# Designing a minibinder against Protein yippee-like

A serine flanked by an isoleucine and a lysine offers its hydroxyl from a surface loop of the target, Protein yippee-like from Mesangiospermae. Facing that loop is a helical minibinder of 63 residues. All structures and binding effects described here are computed, not measured, and may be mistaken.

Target sequence: MGRIFMITLEGRVYSCKHCFTHLALLDDIISKSFHCGHGKAYLFDKVVNITEGEKEERMMMTGLHTVVDIFCVGCGSIVGWKYEAAHEKAQKYKEGKFILERFKVLGPDGGNYLAIQESLVGGSSDADDA

Starting binder: MKELKKEILKKLKELLKEYNLSEENRRSFSLRIDVLEKSEFQSKEDMKEDYEFIKERMKEKAQ

Backbone model:
């Protein structure tokens, strides 16, 4: 049985809040204007140490997308999604990019986005843009 | 809202020209500005946060 190999990132790192596995660099944030059902989400150019779920079509505020959920390899927690395809031409810039849900990760200074998760679960739109 | 976005984009494009950046960083920030322009459902707060974020990253990468 082989060991799980994890990439160690250098710099300002976003980490899984449960197991602290490195997931992405702050320098790879493309946009902070995205949202998920629980609050803020950030669009990243590159994410590491994740596994991908099954492809599913998901109707978002900006139209139909094919996405996969992404999971931390360290603990299996879902941390966001990857855009596999955008069906609308105007949305194709998202293809191959990753979303990390802000409240699922710790920022470079140990920041935690816990303040809104319980109170807003049923109220937030699952918009993929602002 | 549209006027704020136009103003922010204009300022970021001016900063992109002003800062002495590597070709790699210039392409990267140009992409981020393009994404900001193409985003459809940003709040005013989201736009301001992205503006400040991109501005500060350019400043950090300037030579």
């Amino acid at each position: 049985m082989g060991r799980i190999f994890m990439i160690t990132l250098e710099g300002r790192v976003y980490s899984c809040k449960h197991c602290f596995t490195h997931l992405a660099l702050l320098d790879d944030i493309i946009s902070k204007s995205f949202h998920c059902g629980h609050g803020k989400a950030y669009l990243f150019d590159k994410v590491v140490n994740i596994t991908e779920g099954e492809k599913e079509e998901r109707m978002m505020m900006t139209g139909l997308h094919t996405v996969v959920d992404i999971f931390c390899v360290g603990c299996g927690s879902i941390v966001g999604w990857k855009y596999e395809a955008a069906h609308e031409k105007a949305q194709k810039y998202k293809e191959g990019k990753f979303i990390l849900e802000r409240f699922k990760v710790l920022g470079p200074d140990g920041g935690n986005y816990l303040a809104i998760q319980e109170s807003l679960v049923g109220g937030s739109s699952d918009a993929d843009d602002a | 809202m549209k006027e704020l976005k136009k103003e922010i984009l204009k300022k970021l494009k001016e900063l992109l020209k002003e800062y002495n950046l590597s070709e790699e960083n210039r392409r990267s920030f140009s992409l981020r500005i393009d994404v900001l322009e193409k985003s459809e459902f940003q709040s005013k707060e989201d736009m301001k946060e992205d503006y400040e974020f991109i501005k500060e990253r350019m400043k950090e990468k300037a030579q």

That serine is target S31, and it meets D50 on the binder's third helix. Nearby, binder F53 rests against target L26, I29 and K32, while the second helix lies across target I30 and Y93. Each trial edits the template, meaning the best design so far, and is compared with it.

## 1. F41R and D50Y

What happens when F41R puts a charge in a binder loop and D50Y puts a ring on the third helix? The design is predicted to bind far worse. In the template, F41 contacts target A130, and D50 hydrogen-bonds to target S31, S33 and the K32 backbone. The variant has no reliable placement, so crowding by tyrosine is only a possible cause.

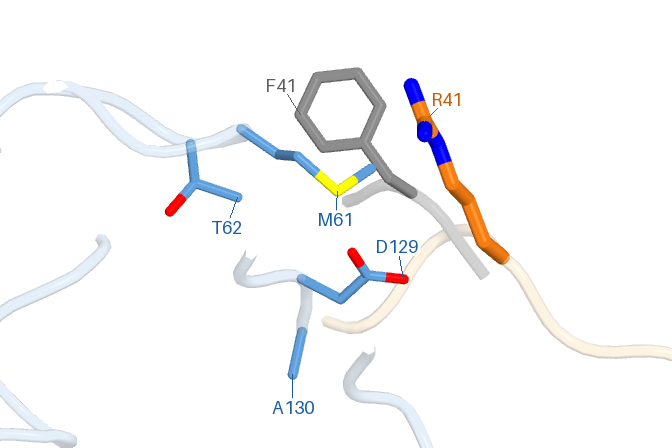
F41R near target M61, T62, D129 and A130, with the old side chain gray, the new one orange and target residues blue. Each close-up shows one of several predicted models, with close polar atoms joined by dashes; only those that persist from model to model count as bonds in the text.

## 2. E40L and E60N

How does the binder fare with two fewer acids, through E40L and E60N? It is predicted to bind worse. Loop position 40 only grazes the target before and after. On the third helix, N60 gives up the salt bridge between E60 and target R12, a plausible cost even though binder R57 gains a bridge to target D27.

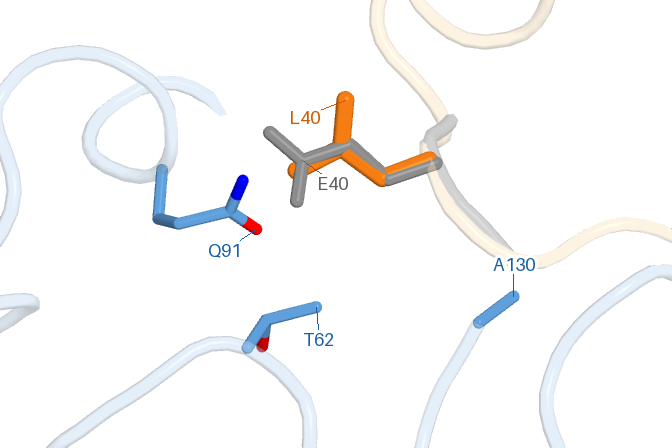
E40L beside target T62, Q91 and A130.

## 3. R32W and D50P

What do R32W on the second helix and D50P on the third bring? Predicted binding is far worse, with no dependable pose. Binder R32 normally lies against target I30 and hydrogen-bonds to the D27 backbone. Proline cannot reproduce the side-chain bonds of D50 and tends to disrupt helices, though either edit could be responsible.

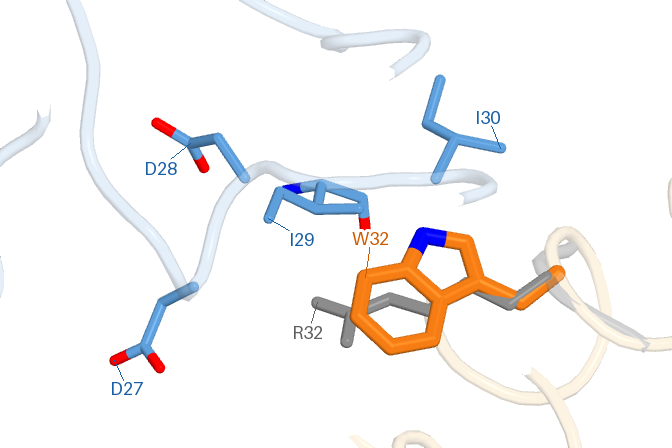
R32W laid onto the template's pose, beside target D27, D28, I29 and I30.

## 4. Q42F and D50Y

Does D50Y behave differently alongside the loop edit Q42F? No, this variant is also predicted to bind far worse and cannot be placed with confidence. Binder Q42 has only a glancing contact with target A130 to lose. Suspicion therefore falls on replacing the compact aspartate, which suits the target's serine hydroxyls.

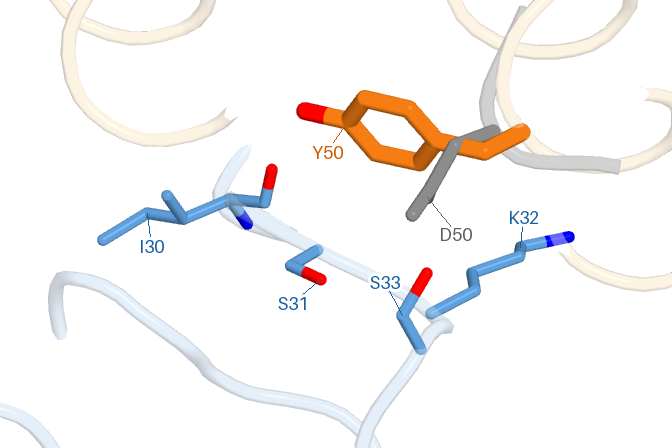
D50Y overlaid on the template's pose, with target I30, S31, K32 and S33.

## 5. F53R and E60K

How does the third helix take the positive charges of F53R and E60K? The design is expected to bind far worse, and its pose is uncertain. Arginine puts a charge where F53 covers the nonpolar target L26 and I29. Lysine reverses the charge that pairs with target R12, so both edits could hurt.

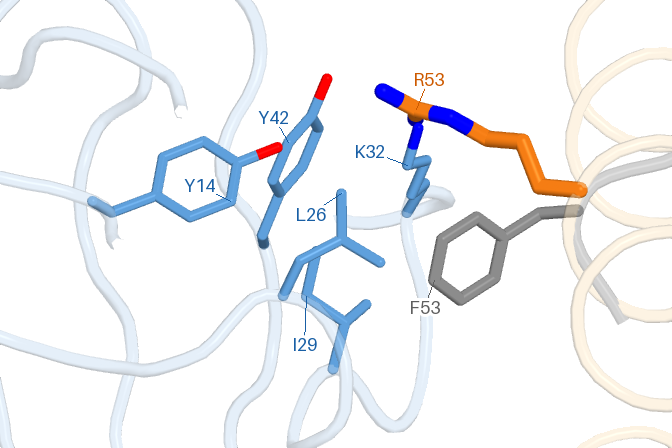
F53R laid onto the template's pose, among target Y14, L26, I29, K32 and Y42.

## 6. F41M and S43M

What about two methionines in the loop, F41M and S43M? Modelled binding is far worse, and no trustworthy pose emerges. Binder F41 rests on target A130 and shares a backbone hydrogen bond with it, while S43 has no lasting target contact. The ring may help shape the loop, but these contacts hardly explain so large a loss.

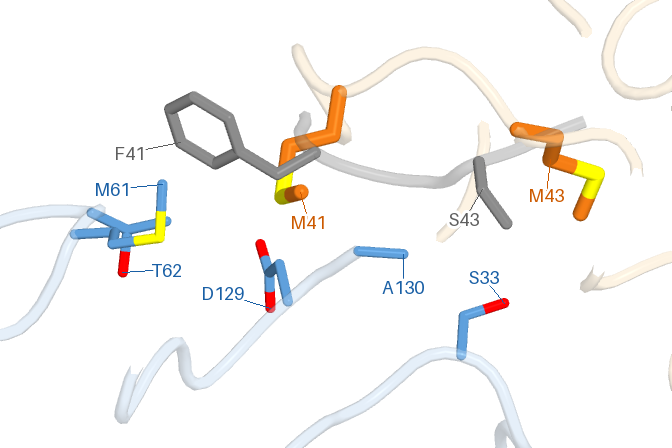
F41M and S43M overlaid on the template's pose, near target S33, M61 and A130.

## 7. R32S and E49M

What follows when R32S and E49M each remove a charge from a helix? The variant is predicted to bind far worse. Binder S32 hydrogen-bonds to the target I30 backbone but loses arginine's packing there and its bond to D27. Binder M49 still touches target K32 but cannot keep the salt bridge to target K40. New contacts from binder L31 and R57 apparently do not compensate.

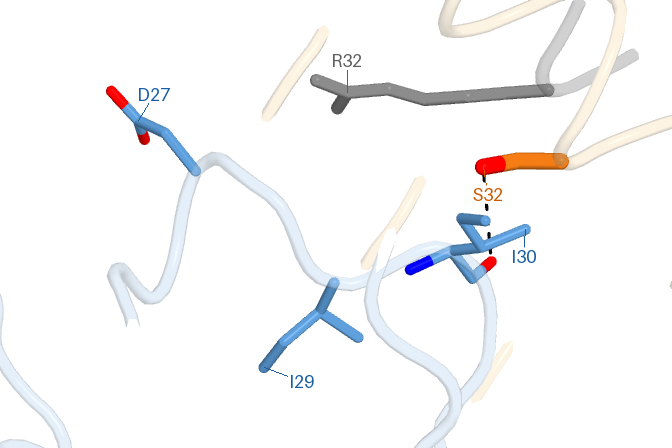
R32S beside target D27, I29 and I30.

## 8. S39K and E40D

What comes of the neighbouring loop edits S39K and E40D? This design is predicted to bind better, and it becomes the template. Where S39 only brushes target Y93 and D129, K39 lies against target S31, S33 and F34 and hydrogen-bonds to the S33 backbone. Position 40 goes from marginal contact to none that persists. Lysine's reach is the likely benefit, although the edits arrive together and the pose also shifts.

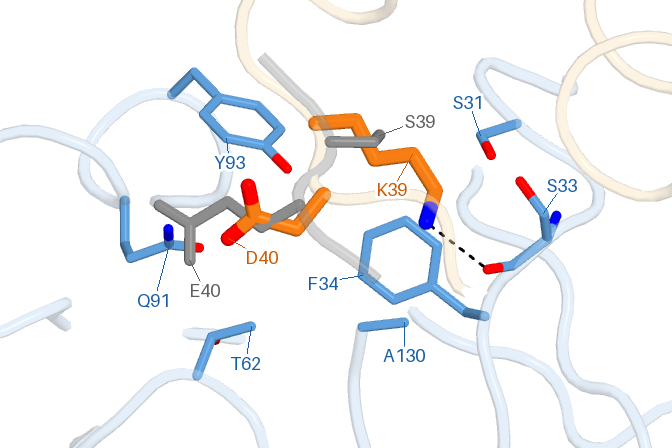
S39K and E40D with target residues including S31, S33, F34 and Y93.

## 9. K11E and N25H

What is the effect of K11E on the first helix and N25H on the second? The binder is predicted to bind better, so both edits join the template. Neither position holds a steady target contact before or after. Elsewhere, binder R32 gains a hydrogen bond to the target I29 backbone, and binder K61 comes near the like-charged target R12. The contacts do not clearly explain the gain.

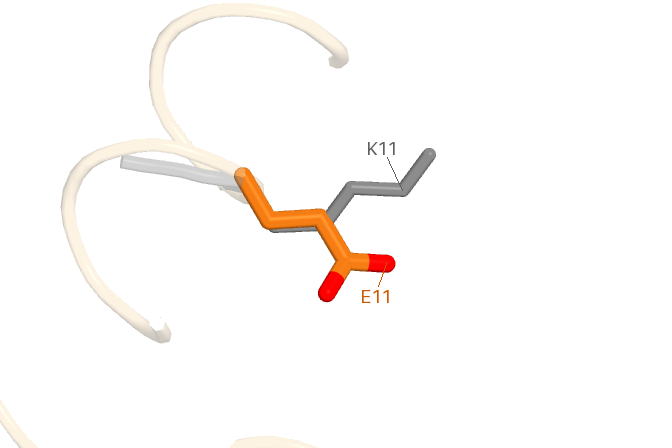
K11E, with no target residue close enough to draw.

## 10. K38F and F53V

What if K38F adds a ring to the second helix while F53V takes one from the third? The result is predicted to bind far worse, with no reliable pose. In the template, K38 leans on target Y93, and F53 spans target L26, I29 and K32. Valine is nonpolar but may be too short to cover that patch.

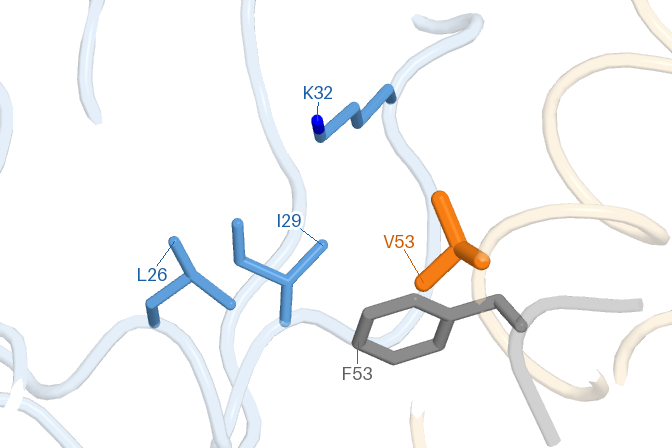
F53V with target L26, I29 and K32.

## 11. K38F and K39H

How does K38F fare with K39H instead? Computed binding is worse. Binder F38 scarcely reaches target Y93, so the rings do not pack as the lysine and tyrosine do. H39 keeps contact with target S33 and F34, including the backbone bond, but loses the bond to the S33 side chain and the contact with A130. Either loss could matter.

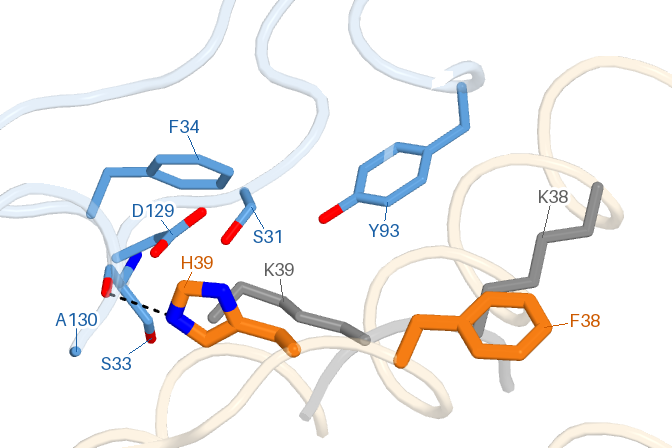
K39H and K38F near target S33, F34, Y93 and A130.

## 12. R57M and K61M

What happens when R57M and K61M remove positive charges from the third helix? The design is predicted to bind far worse. Binder M57 stays against target L26, and binder M61 touches target D27 without lysine's salt bridge. Both edits remove like charges near target R12, but that relief seems insufficient to offset what is lost.

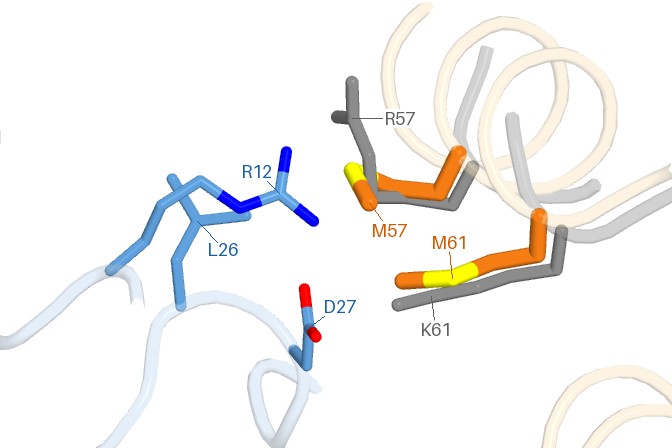
R57M and K61M beside target R12, L26 and D27.

## 13. E49D and D50F

How does a shorter acid, E49D, combine with an aromatic neighbour, D50F? Predicted binding is far worse, and the binder's position is unresolved. Aspartate may fall short of target K40, the salt-bridge partner of E49. Phenylalanine has no polar group to take over the bonds from D50 to the target's serine loop.

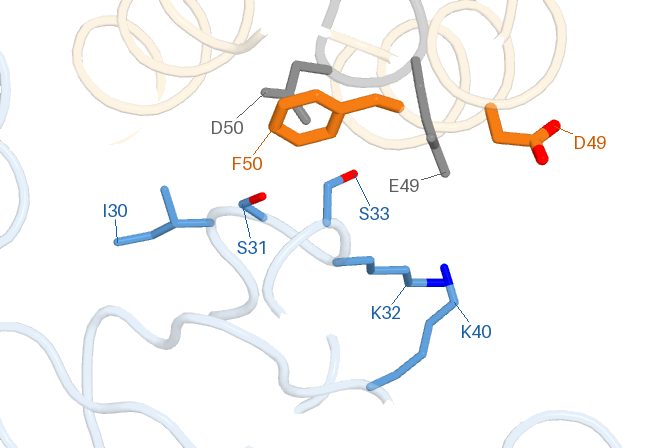
D50F and E49D with target S31, K32, S33 and K40.

## 14. R32Y and Q42I

What do R32Y and the loop edit Q42I change? The variant is predicted to bind about the same, so the template stays. Tyrosine preserves the packing against target I30 and the bond to the D27 backbone, though not the bond to I29. Position 42 moves from target M61 to H35. Binder R57 leaves target R12 and L26 to bond with the D27 and I29 backbones, which may balance the exchange.

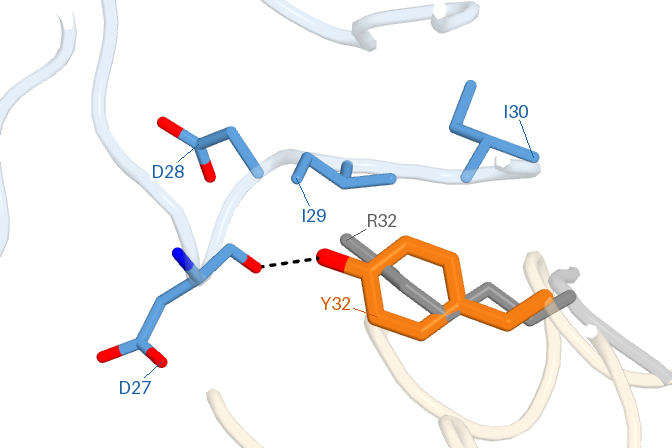
R32Y beside target D27, D28, I29 and I30.

## 15. K39H and D50Q

What if both replacements stay polar, as in K39H and D50Q? This design is expected to bind far worse. H39 again lacks the bond to the target S33 side chain. Q50 bonds to the backbones of target I30 and K32 but no longer to S31 or S33, and binder D46 and E49 lose packing on that loop. The drop exceeds that of trial 11, which shares K39H, suggesting that glutamine is a poor stand-in for aspartate.

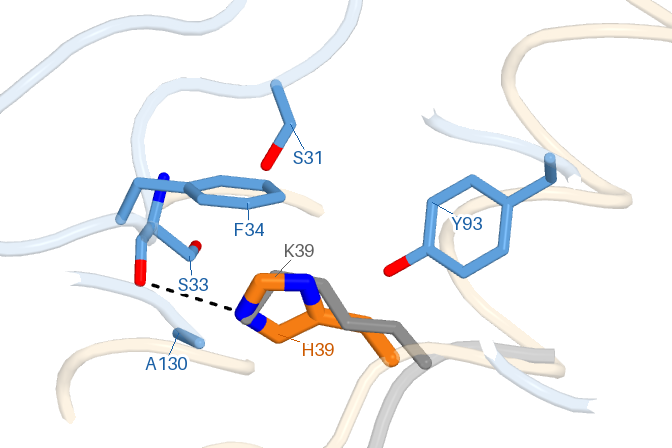
K39H near target S31, S33, F34 and A130.

## 16. D50S and K61I

How do a small polar residue and a branched nonpolar one, D50S and K61I, suit the third helix? The binder is predicted to bind far worse, without a credible pose. Serine may lack the reach and charge that D50 brings to the target loop. Isoleucine cannot replace the salt bridge to target D27.

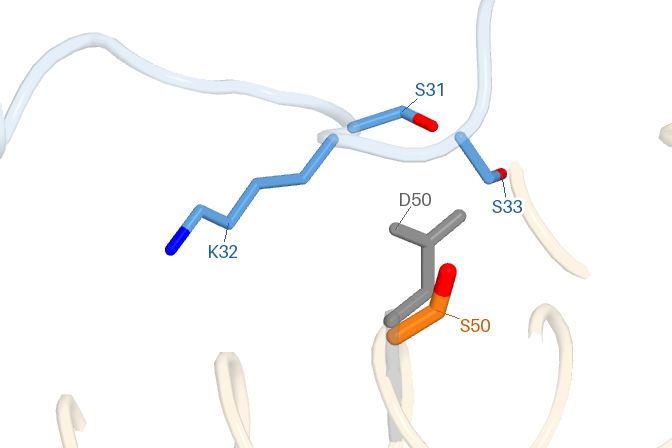
D50S laid onto the template's pose, with target S31, K32 and S33.

## 17. K38S and D46M

Where do K38S and D46M lead? Modelled binding is far worse. The short S38 loses touch with target Y93. On the third helix, M46 contacts target S33, H35 and A130 but forfeits the salt bridge between D46 and target K40. The broader packing apparently cannot make up for these losses.

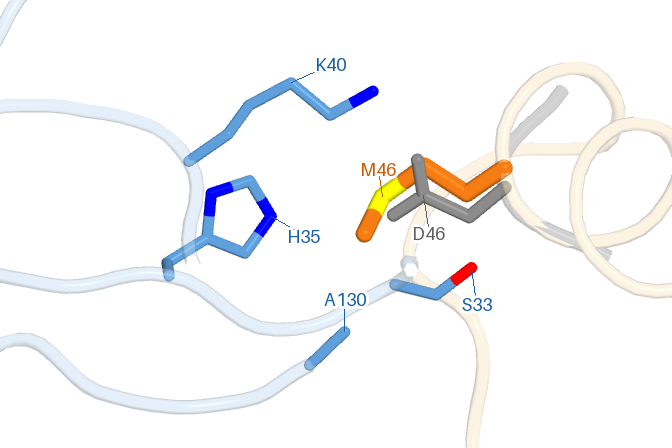
D46M among target S33, H35, K40 and A130.

## 18. F41L and E49G

What results from trimming side chains with F41L and E49G? The variant is predicted to bind far worse. In this template F41 rests on target S33, whereas L41 only skims target M61. Glycine loses the contacts of E49 with target K32 and K40 and may loosen the helix. Binder K39 also slips off target F34.

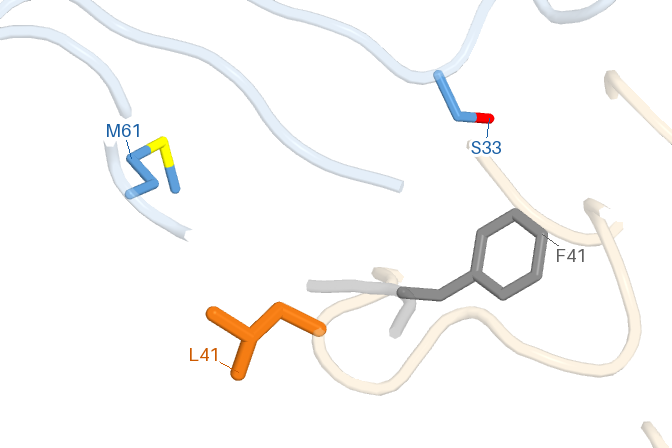
F41L beside target S33 and M61.

## What this target wants from a binder

The best design comes from trial 9 and carries K11E, N25H, S39K and E40D. It is predicted to bind far better than the start.

Final binder: MKELKKEILKELKELLKEYNLSEEHRRSFSLRIDVLEKKDFQSKEDMKEDYEFIKERMKEKAQ

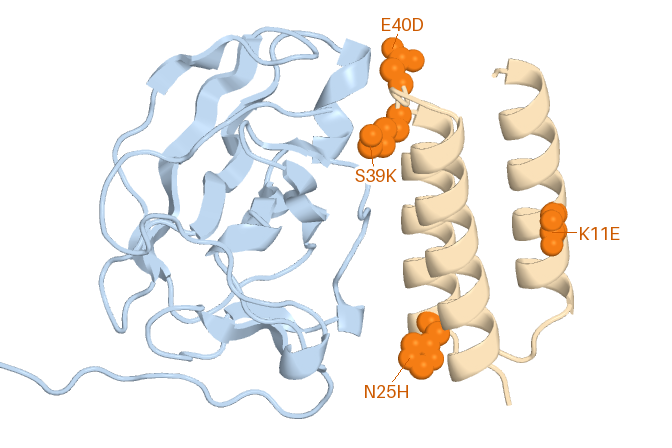
The final complex, with the target pale blue, the binder pale orange and side chains that differ from the start as orange spheres.

The predictions favor a precise polar fit around target S31 to S33, with aspartate at binder position 50 and lysine at 39. Every design that replaces D50 is predicted to bind far worse. Because all edits come in pairs, these and the other single-position preferences are inferences.

Around that centre, they favor side chains large enough to pack: binder F53 on target L26 and I29, F41 on target S33, V35 on target I30 and Y93, and K38 on target Y93. Binder position 32 appears to accept arginine or tyrosine, both of which cover target I30 and bond to nearby backbone.

At the edges, they favor complementary charges, with binder D46 and E49 facing target K40, E60 facing target R12, and K61 facing target D27. They disfavor trading these salt bridges for nonpolar contact, shrinking the packing residues, or putting a charge on the patch under F53.